# Minibinder edits against a DUF3577 domain-containing protein

The target is a DUF3577 domain-containing protein from a Betaproteobacteria bacterium.

Target sequence: MSNAANNTSGYFDLHVEGLGYLNRIRRVTPRKGSEFLACTIEALRGATDDVEKSRFDVRISGEVAKAAVLALESAVMVDKKSVLIGFKLGDIFAEHFVLEKGDRKGEVACVIKGRLLQVKWAKVDGSSFEIPLIEKPAKTGTNG

Starting binder: GYSRYARYYRNSPAQREFVRELAAAAEANGGLTRDQFMEVAMNSPAFSEFARAIFEAFREEDDDAFDQYYENYDRDYDRDRQ

The two are predicted to dock like this:
């Protein structure tokens, strides 16, 4: 919202929305820059009688989305439960790589990357999971 | 034909019930917007069971290829938008 009002440093905001399984929650320490939280999402694609998969590898963007993913982390990573989320992604792009070891060495594989902007809802093993609220910064004065 | 995942859920009672719920909601609303579809899905026990079958199908896939990618991804992450 606030970034949409600032045209001098805005983004074009390519967004994707859908539902999918939350996996591979991990902390990434890049060679330069600060640690960040990342995950994969295996999204349901196509018709309800002919489901396909699209895999996304995304950086968690913003404190609200980060809190949601952290609240689900043990369900995904420790308990190995099915975690289905309604999501909003941004700034997706395709990347390919060549496998460097194993039985499939030399094969080209593909990944779609981007940012996880929002977890709209979650189900853990089919039961609704309440996303923890991050209290928005309180307005305590005129400087807002 | 159908995707390799179809054998896990196609013609299941859960899938049929979810489709029935979608049809009922569409009739009640004169169609379904994307948000209405998602609300039905979010609140449906039948969808939850249907989705669990899809989860099992997805988990059957071998992820070893992507382990190599994720090991390298951390070093090259600056390709993502800042």
């Amino acid at each position: 919202m606030s970034n949409a009002a600032n045209n001098t440093s805005g983004y074009f905001d390519l967004h994707v929305e859908g539902l999918g399984y939350l996996n591979r929650i991990r902390r990434v320490t890049p060679r330069k820059g600060s640690e960040f939280l990342a995950c994969t999402i295996e999204a349901l694609r196509g018709a309800t009688d002919d489901v396909e998969k699209s895999r996304f590898d995304v950086r968690i963007s913003g404190e609200v989305a980060k809190a949601a993913v952290l609240a689900l982390e043990s369900a995904v990573m420790v308990d190995k439960k099915s975690v289905l989320i309604g999501f909003k992604l941004g700034d997706i792009f395709a990347e390919h790589f060549v496998l460097e070891k194993g039985d499939r060495k030399g094969e080209v594989a593909c990944v779609i990357k981007g940012r996880l902007l929002q977890v709209k809802w979650a189900k853990v093993d089919g039961s609704s999971f309440e996303i923890p609220l991050i209290e928005k910064p309180a307005k305590t004065g005129t400087n807002g | 034909g159908y995707s390799r995942y179809a054998r896990y859920y196609r013609n299941s009672p859960a899938q049929r019930e979810f489709v029935r719920e979608l049809a009922a909601a569409a009739e009640a609303n004169g169609g379904l917007t994307r948000d209405q579809f998602m609300e039905v899905a979010m609140n449906s026990p039948a969808f939850s069971e249907f989705a669990r079958a899809i989860f099992e199908a997805f988990r059957e896939e071998d992820d070893d290829a992507f382990d190599q990618y994720y090991e390298n991804y951390d070093r090259d992450y600056d390709r993502d938008r800042q």

All structures and binding effects here are computed predictions, with no experimental measurements behind them.

## Phe18Tyr

The starting binder is the initial reference. Its Phe18, in helix 1, grazes target Thr48. With tyrosine there, predicted affinity falls. The contact stays marginal, so the hydroxyl seems to add nothing, while binder Gln15 loses its hydrogen bond to Thr48. The edit is dropped.

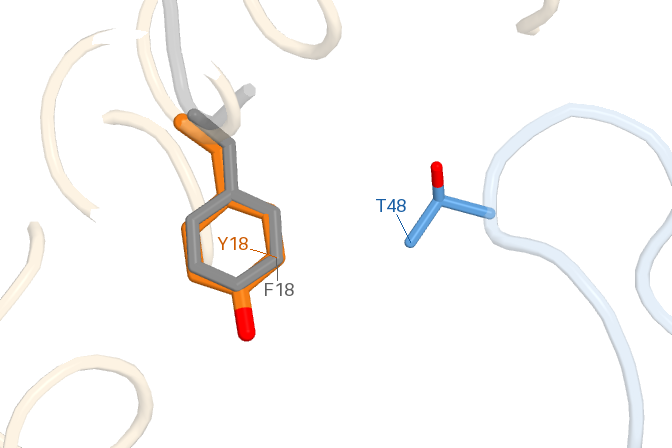
Phe18Tyr beside target Thr48, with the old side chain gray, the new one orange and target residues blue. Dashes in these pictures mark polar contacts in a single prediction; some don't hold up in repeat predictions, and the text doesn't count them.

## Phe47Tyr, Phe55Tyr, Arg81Asn

In helix 3, Phe47 rests on target Leu19 and Leu84, and Phe55 on target Tyr21 and Ser82; loop residue Arg81 has no stable partner. The mutant scores below the reference and is discarded. Tyr55 keeps the old contacts and Asn81 brushes target Arg59, but Tyr47 hardly reaches the leucines. A hydroxyl may suit that oily patch poorly, though no edit is isolated.

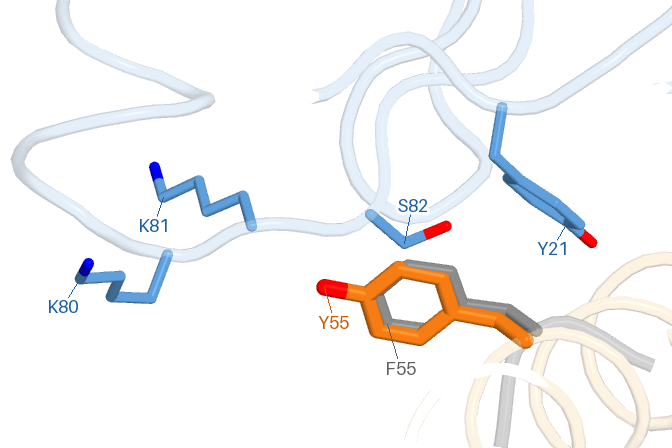
Phe55Tyr with target Tyr21, Lys80, Lys81 and Ser82.

## Gln15Arg, Met38Glu, Asn72Arg

Gln15 (helix 1) hydrogen-bonds to the backbone of target Thr48, Met38 (helix 2) lies against target Gly18, Leu19 and Trp121, and Asn72 (helix 4) skims target Glu100. Predicted affinity rises, making this mutant the reference. Arg15 contacts target Thr48 and Asp49, while Glu38 and Arg72 form salt bridges with target Lys120 and Glu100, respectively. Complementary charges plausibly help, but the three edits share the credit.

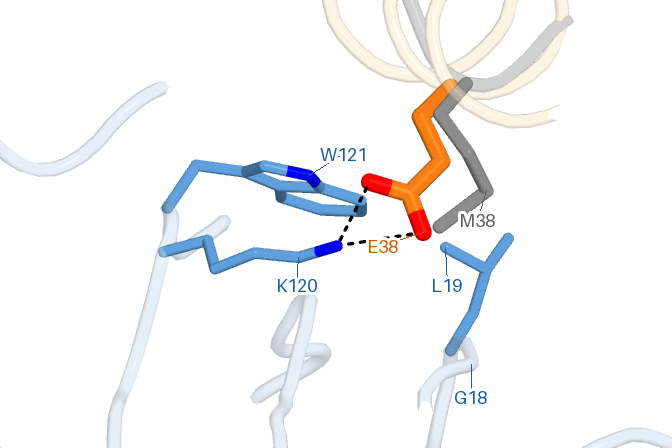
Met38Glu with target Gly18, Leu19, Lys120 and Trp121.

## Arg15Pro

Arg15 hydrogen-bonds to target Thr48 and leans on Asp49. The proline mutant scores above the reference and replaces it. Pro15 keeps only the Asp49 contact, while binder Ser3 and Tyr5 gain contacts along target Asp50 and Val51. Proline's rigidity may help position helix 1 and the preceding loop.

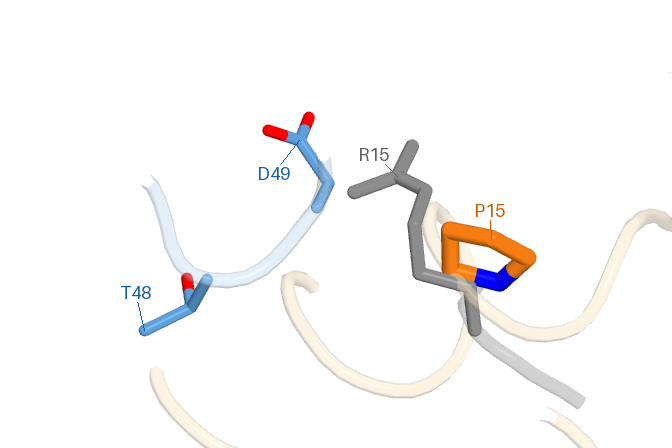
Arg15Pro beside target Thr48 and Asp49.

## Tyr2Phe, Glu39Lys, Arg52Ser

Loop residue Tyr2 lightly touches target Asp50, Glu39 (helix 2) has no lasting contact, and Arg52 (helix 3) grazes target Tyr21. Predicted affinity falls, so the reference stands. Phe2 and Lys39 find no steady partners, Ser52 stays peripheral, and binder Arg34 loses its salt bridge to target Glu17. The cause cannot be pinned on one edit.

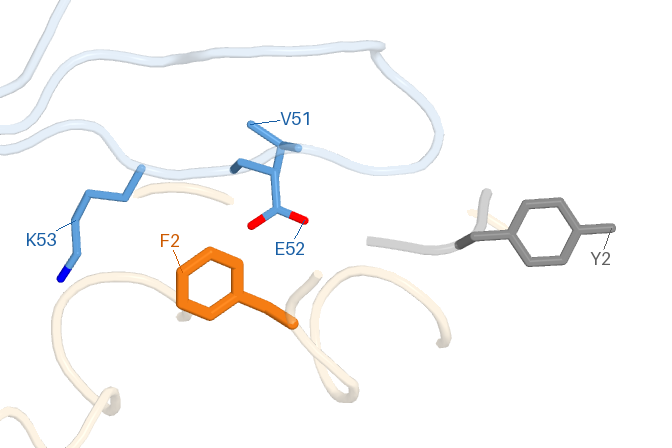
Tyr2Phe near target Val51, Glu52 and Lys53, with the old binder overlaid on the new pose.

## Glu38Lys

Glu38 touches target Leu19, pairs with Lys120 and hydrogen-bonds to Trp121. Reversing its charge makes predicted affinity fall steeply. Lys38 merely rests against Trp121, with both polar interactions gone and probably some repulsion from Lys120. Glutamate stays.

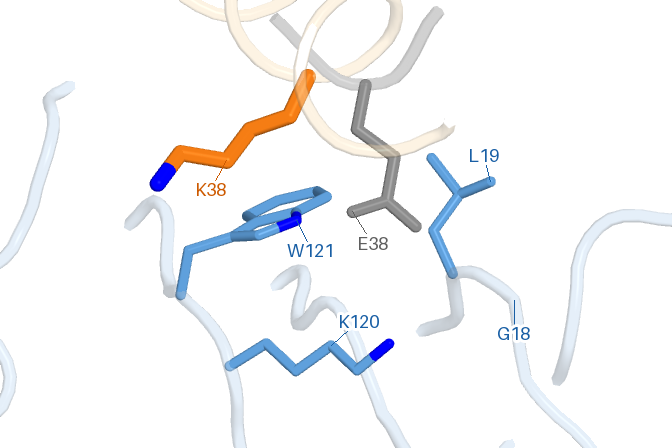
Glu38Lys with target Gly18, Leu19, Lys120 and Trp121.

## Arg52Leu

Arg52, in helix 3, only just reaches target Tyr21. This mutant scores level with the reference and is not adopted. Leu52 is equally remote, suggesting that this side chain contributes little to the interface.

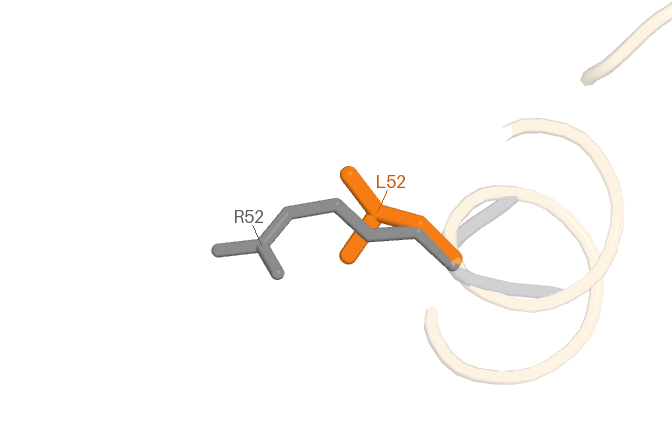
Arg52Leu, with no target residue near enough to draw.

## Phe58Trp

Phe58, in helix 3, sits against target Tyr21, Glu42 and Lys53. Predicted affinity is essentially unchanged with tryptophan. The larger ring also reaches target Ala43, Leu44 and Val51, but binder Tyr5 and Tyr9 stop packing on Val51, and Ile54 leaves Tyr21. Gains and losses may cancel; Phe58 remains.

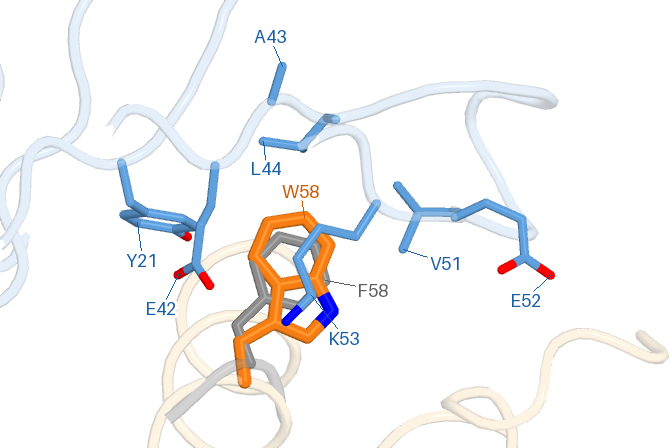
Phe58Trp among target Tyr21, Glu42, Leu44, Val51 and Lys53.

## Tyr9His, Phe18Asn, Tyr69Ile

Loop residue Tyr9 hydrogen-bonds to target Asp50 and the Val51 backbone, and Phe18 rests on target Thr48. Tyr69 (helix 4) hydrogen-bonds to target Asp57 and covers Phe97 and Val111. The mutant scores far below the reference and is set aside. Its placement on the target is too uncertain to assign contacts. Shrinking three aromatic residues at once may remove too much anchoring surface.

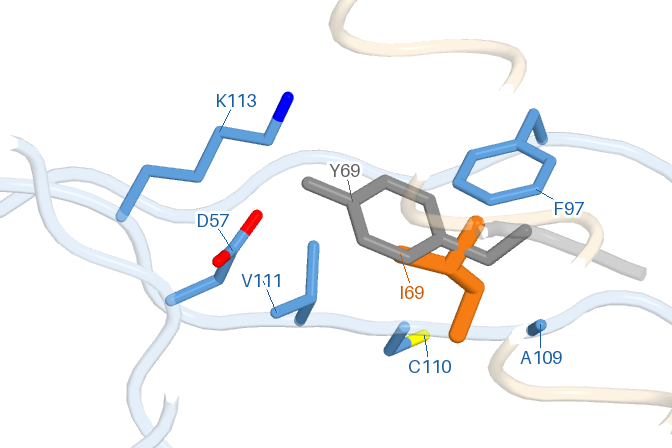
Tyr69Ile with target Asp57, Phe97, Val111 and Lys113.

## Asp74Gly

Asp74, in the loop after helix 4, forms a salt bridge with target Arg26 but also lies near target Asp57. Predicted affinity rises with glycine, giving a new reference. Gly74 hydrogen-bonds to Arg26 through its backbone. Relief of repulsion from Asp57, perhaps with added backbone freedom, seems to outweigh the lost salt bridge.

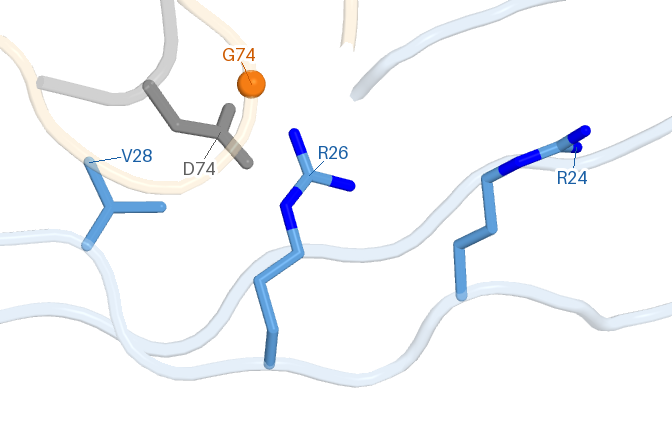
Asp74Gly with target Arg24, Arg26 and Val28.

## Tyr77Trp

Loop residue Tyr77 lies on target Val28 and Phe36, and its backbone hydrogen-bonds to target Arg31. The mutant scores about the same as the reference, which is retained. Trp77 additionally touches target Ala38, Asp57, Val58 and Lys113, and the backbone bond moves to Lys113. Why this broader contact brings no gain is unclear.

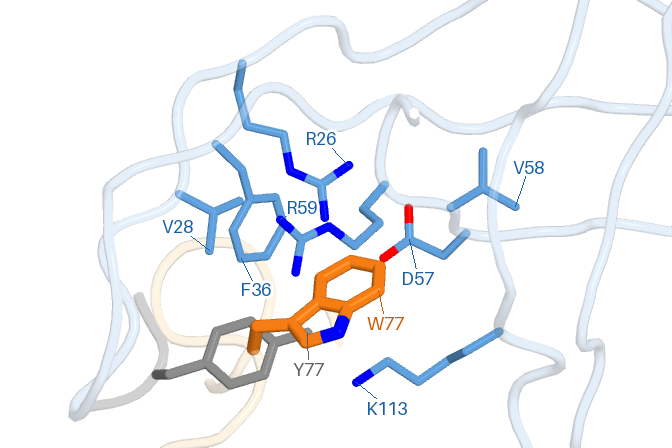
Tyr77Trp near target Val28, Phe36, Asp57 and Lys113, with the old binder overlaid on the new pose.

## Phe47Met

Phe47 nestles against target Leu19, Leu44 and Leu84. With methionine, predicted affinity falls sharply, and the edit is rejected. Met47 loses Leu19 and only brushes the other two. Tyr47 also made poor contact, so the patch appears to favor a ring that is both broad and nonpolar.

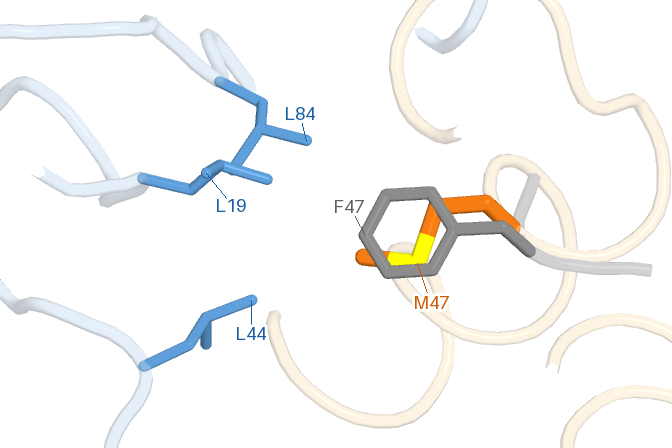
Phe47Met with target Leu19, Leu44 and Leu84.

## Phe55Ala

Phe55 contacts target Tyr21 and Ser82. Trimming it to alanine leaves predicted affinity about where it was, and the reference stands. Ala55 still touches Tyr21, while binder Arg59 picks up a hydrogen bond to Ser82, possibly compensating for the ring.

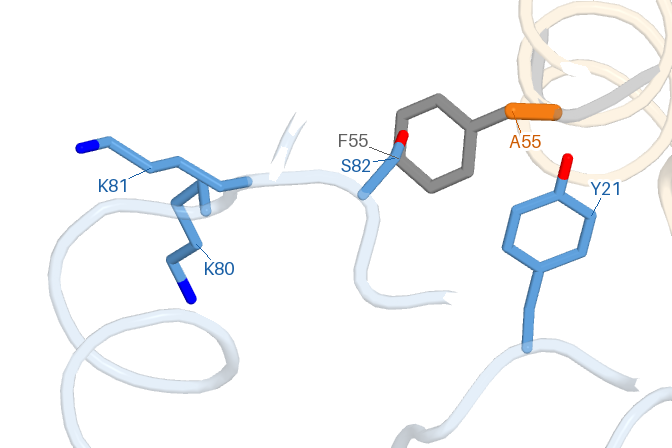
Phe55Ala with target Tyr21, Lys80, Lys81 and Ser82.

## Glu71Leu

Glu71, in helix 4, forms a salt bridge with target Lys101. The leucine mutant scores below the reference. Leu71 finds no stable partner, and binder Gly74 loses its bond to target Arg26. An uncharged side chain cannot pair with the lysine, which likely explains the drop. Glu71 is kept.

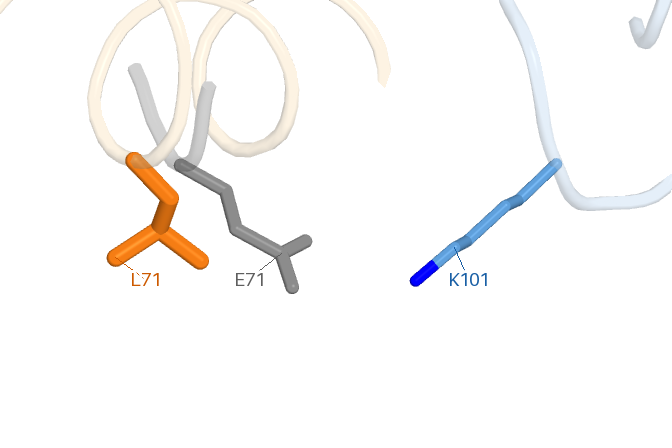
Glu71Leu beside target Lys101.

## Pro15Gln, Ala51Leu, Glu71Ala

Pro15 touches target Asp49, the backbone of Ala51 (helix 3) hydrogen-bonds to target Tyr21, and Glu71 pairs with target Lys101. Predicted affinity falls a long way, and none of the edits is kept. Gln15 and Leu51 preserve the old contacts, with Leu51 also reaching target Leu84, but Ala71 loses the salt bridge. Binder Tyr2 and Tyr9 also lose hydrogen bonds to target Asp50. The missing charge may contribute, though the effects cannot be separated.

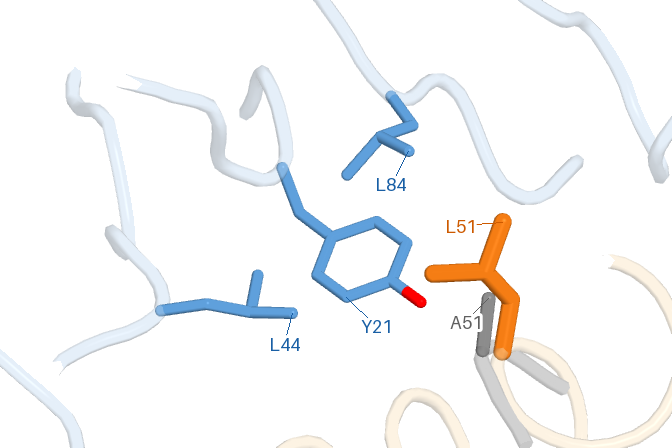
Ala51Leu with target Tyr21, Leu44 and Leu84.

## Leu22Ile, Tyr77Phe, Arg79Lys

Leu22 (helix 1) rests on target Thr48, Tyr77 lies on target Val28 and Phe36, and loop residue Arg79 has no steady contact. The mutant scores on a par with the reference and is not carried forward. Ile22 leaves Thr48, Phe77 spreads across much the same surface as Trp77 did, and Lys79 reaches target Glu95, His96 and Phe97. These changes may offset one another.

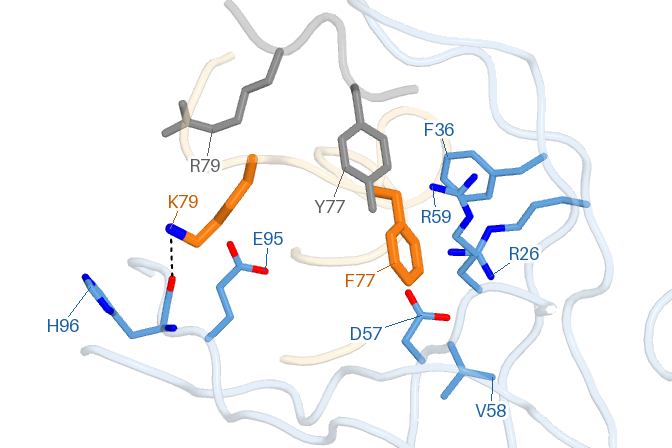
Tyr77Phe and Arg79Lys near target Phe36, Asp57, Glu95 and His96, with the old binder overlaid on the new pose.

## What the predictions favor

The best design carries Gln15Pro, Met38Glu, Asn72Arg and Asp74Gly. It scores far above the starting binder, with a confidently modelled interface.

Final binder: GYSRYARYYRNSPAPREFVRELAAAAEANGGLTRDQFEEVAMNSPAFSEFARAIFEAFREEDDDAFDQYYERYGRDYDRDRQ

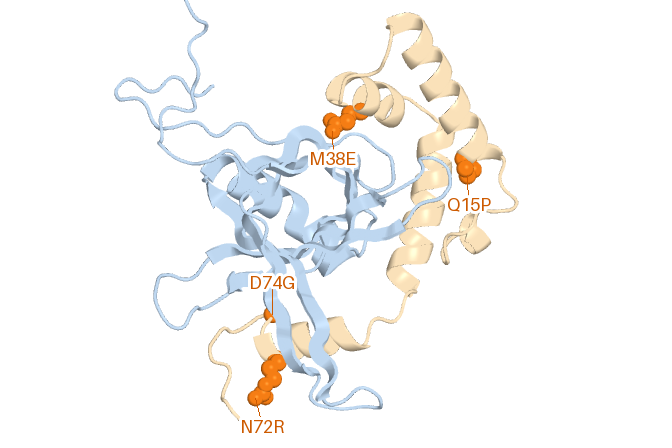
The final complex, with the target pale blue, the binder pale orange and side chains that differ from the start as orange spheres.

The predictions favor phenylalanine at binder position 47, against target Leu19, Leu44 and Leu84, and acidic side chains at 38 and 71, facing target Lys120 and Lys101. Proline is preferred to arginine at 15, and glycine to aspartate at 74. Arg72 complements target Glu100, although it is never tested alone. Aromatics at 9, 18 and 69 appear important as a group. Positions 52, 55, 58 and 77 tolerate some change, but larger rings at 58 and 77 bring no predicted gain.

The changes to avoid are a positive charge at 38, loss of the charge at 71, methionine at 47, a hydroxyl on Phe18, and shrinking the aromatics at 9, 18 and 69 together.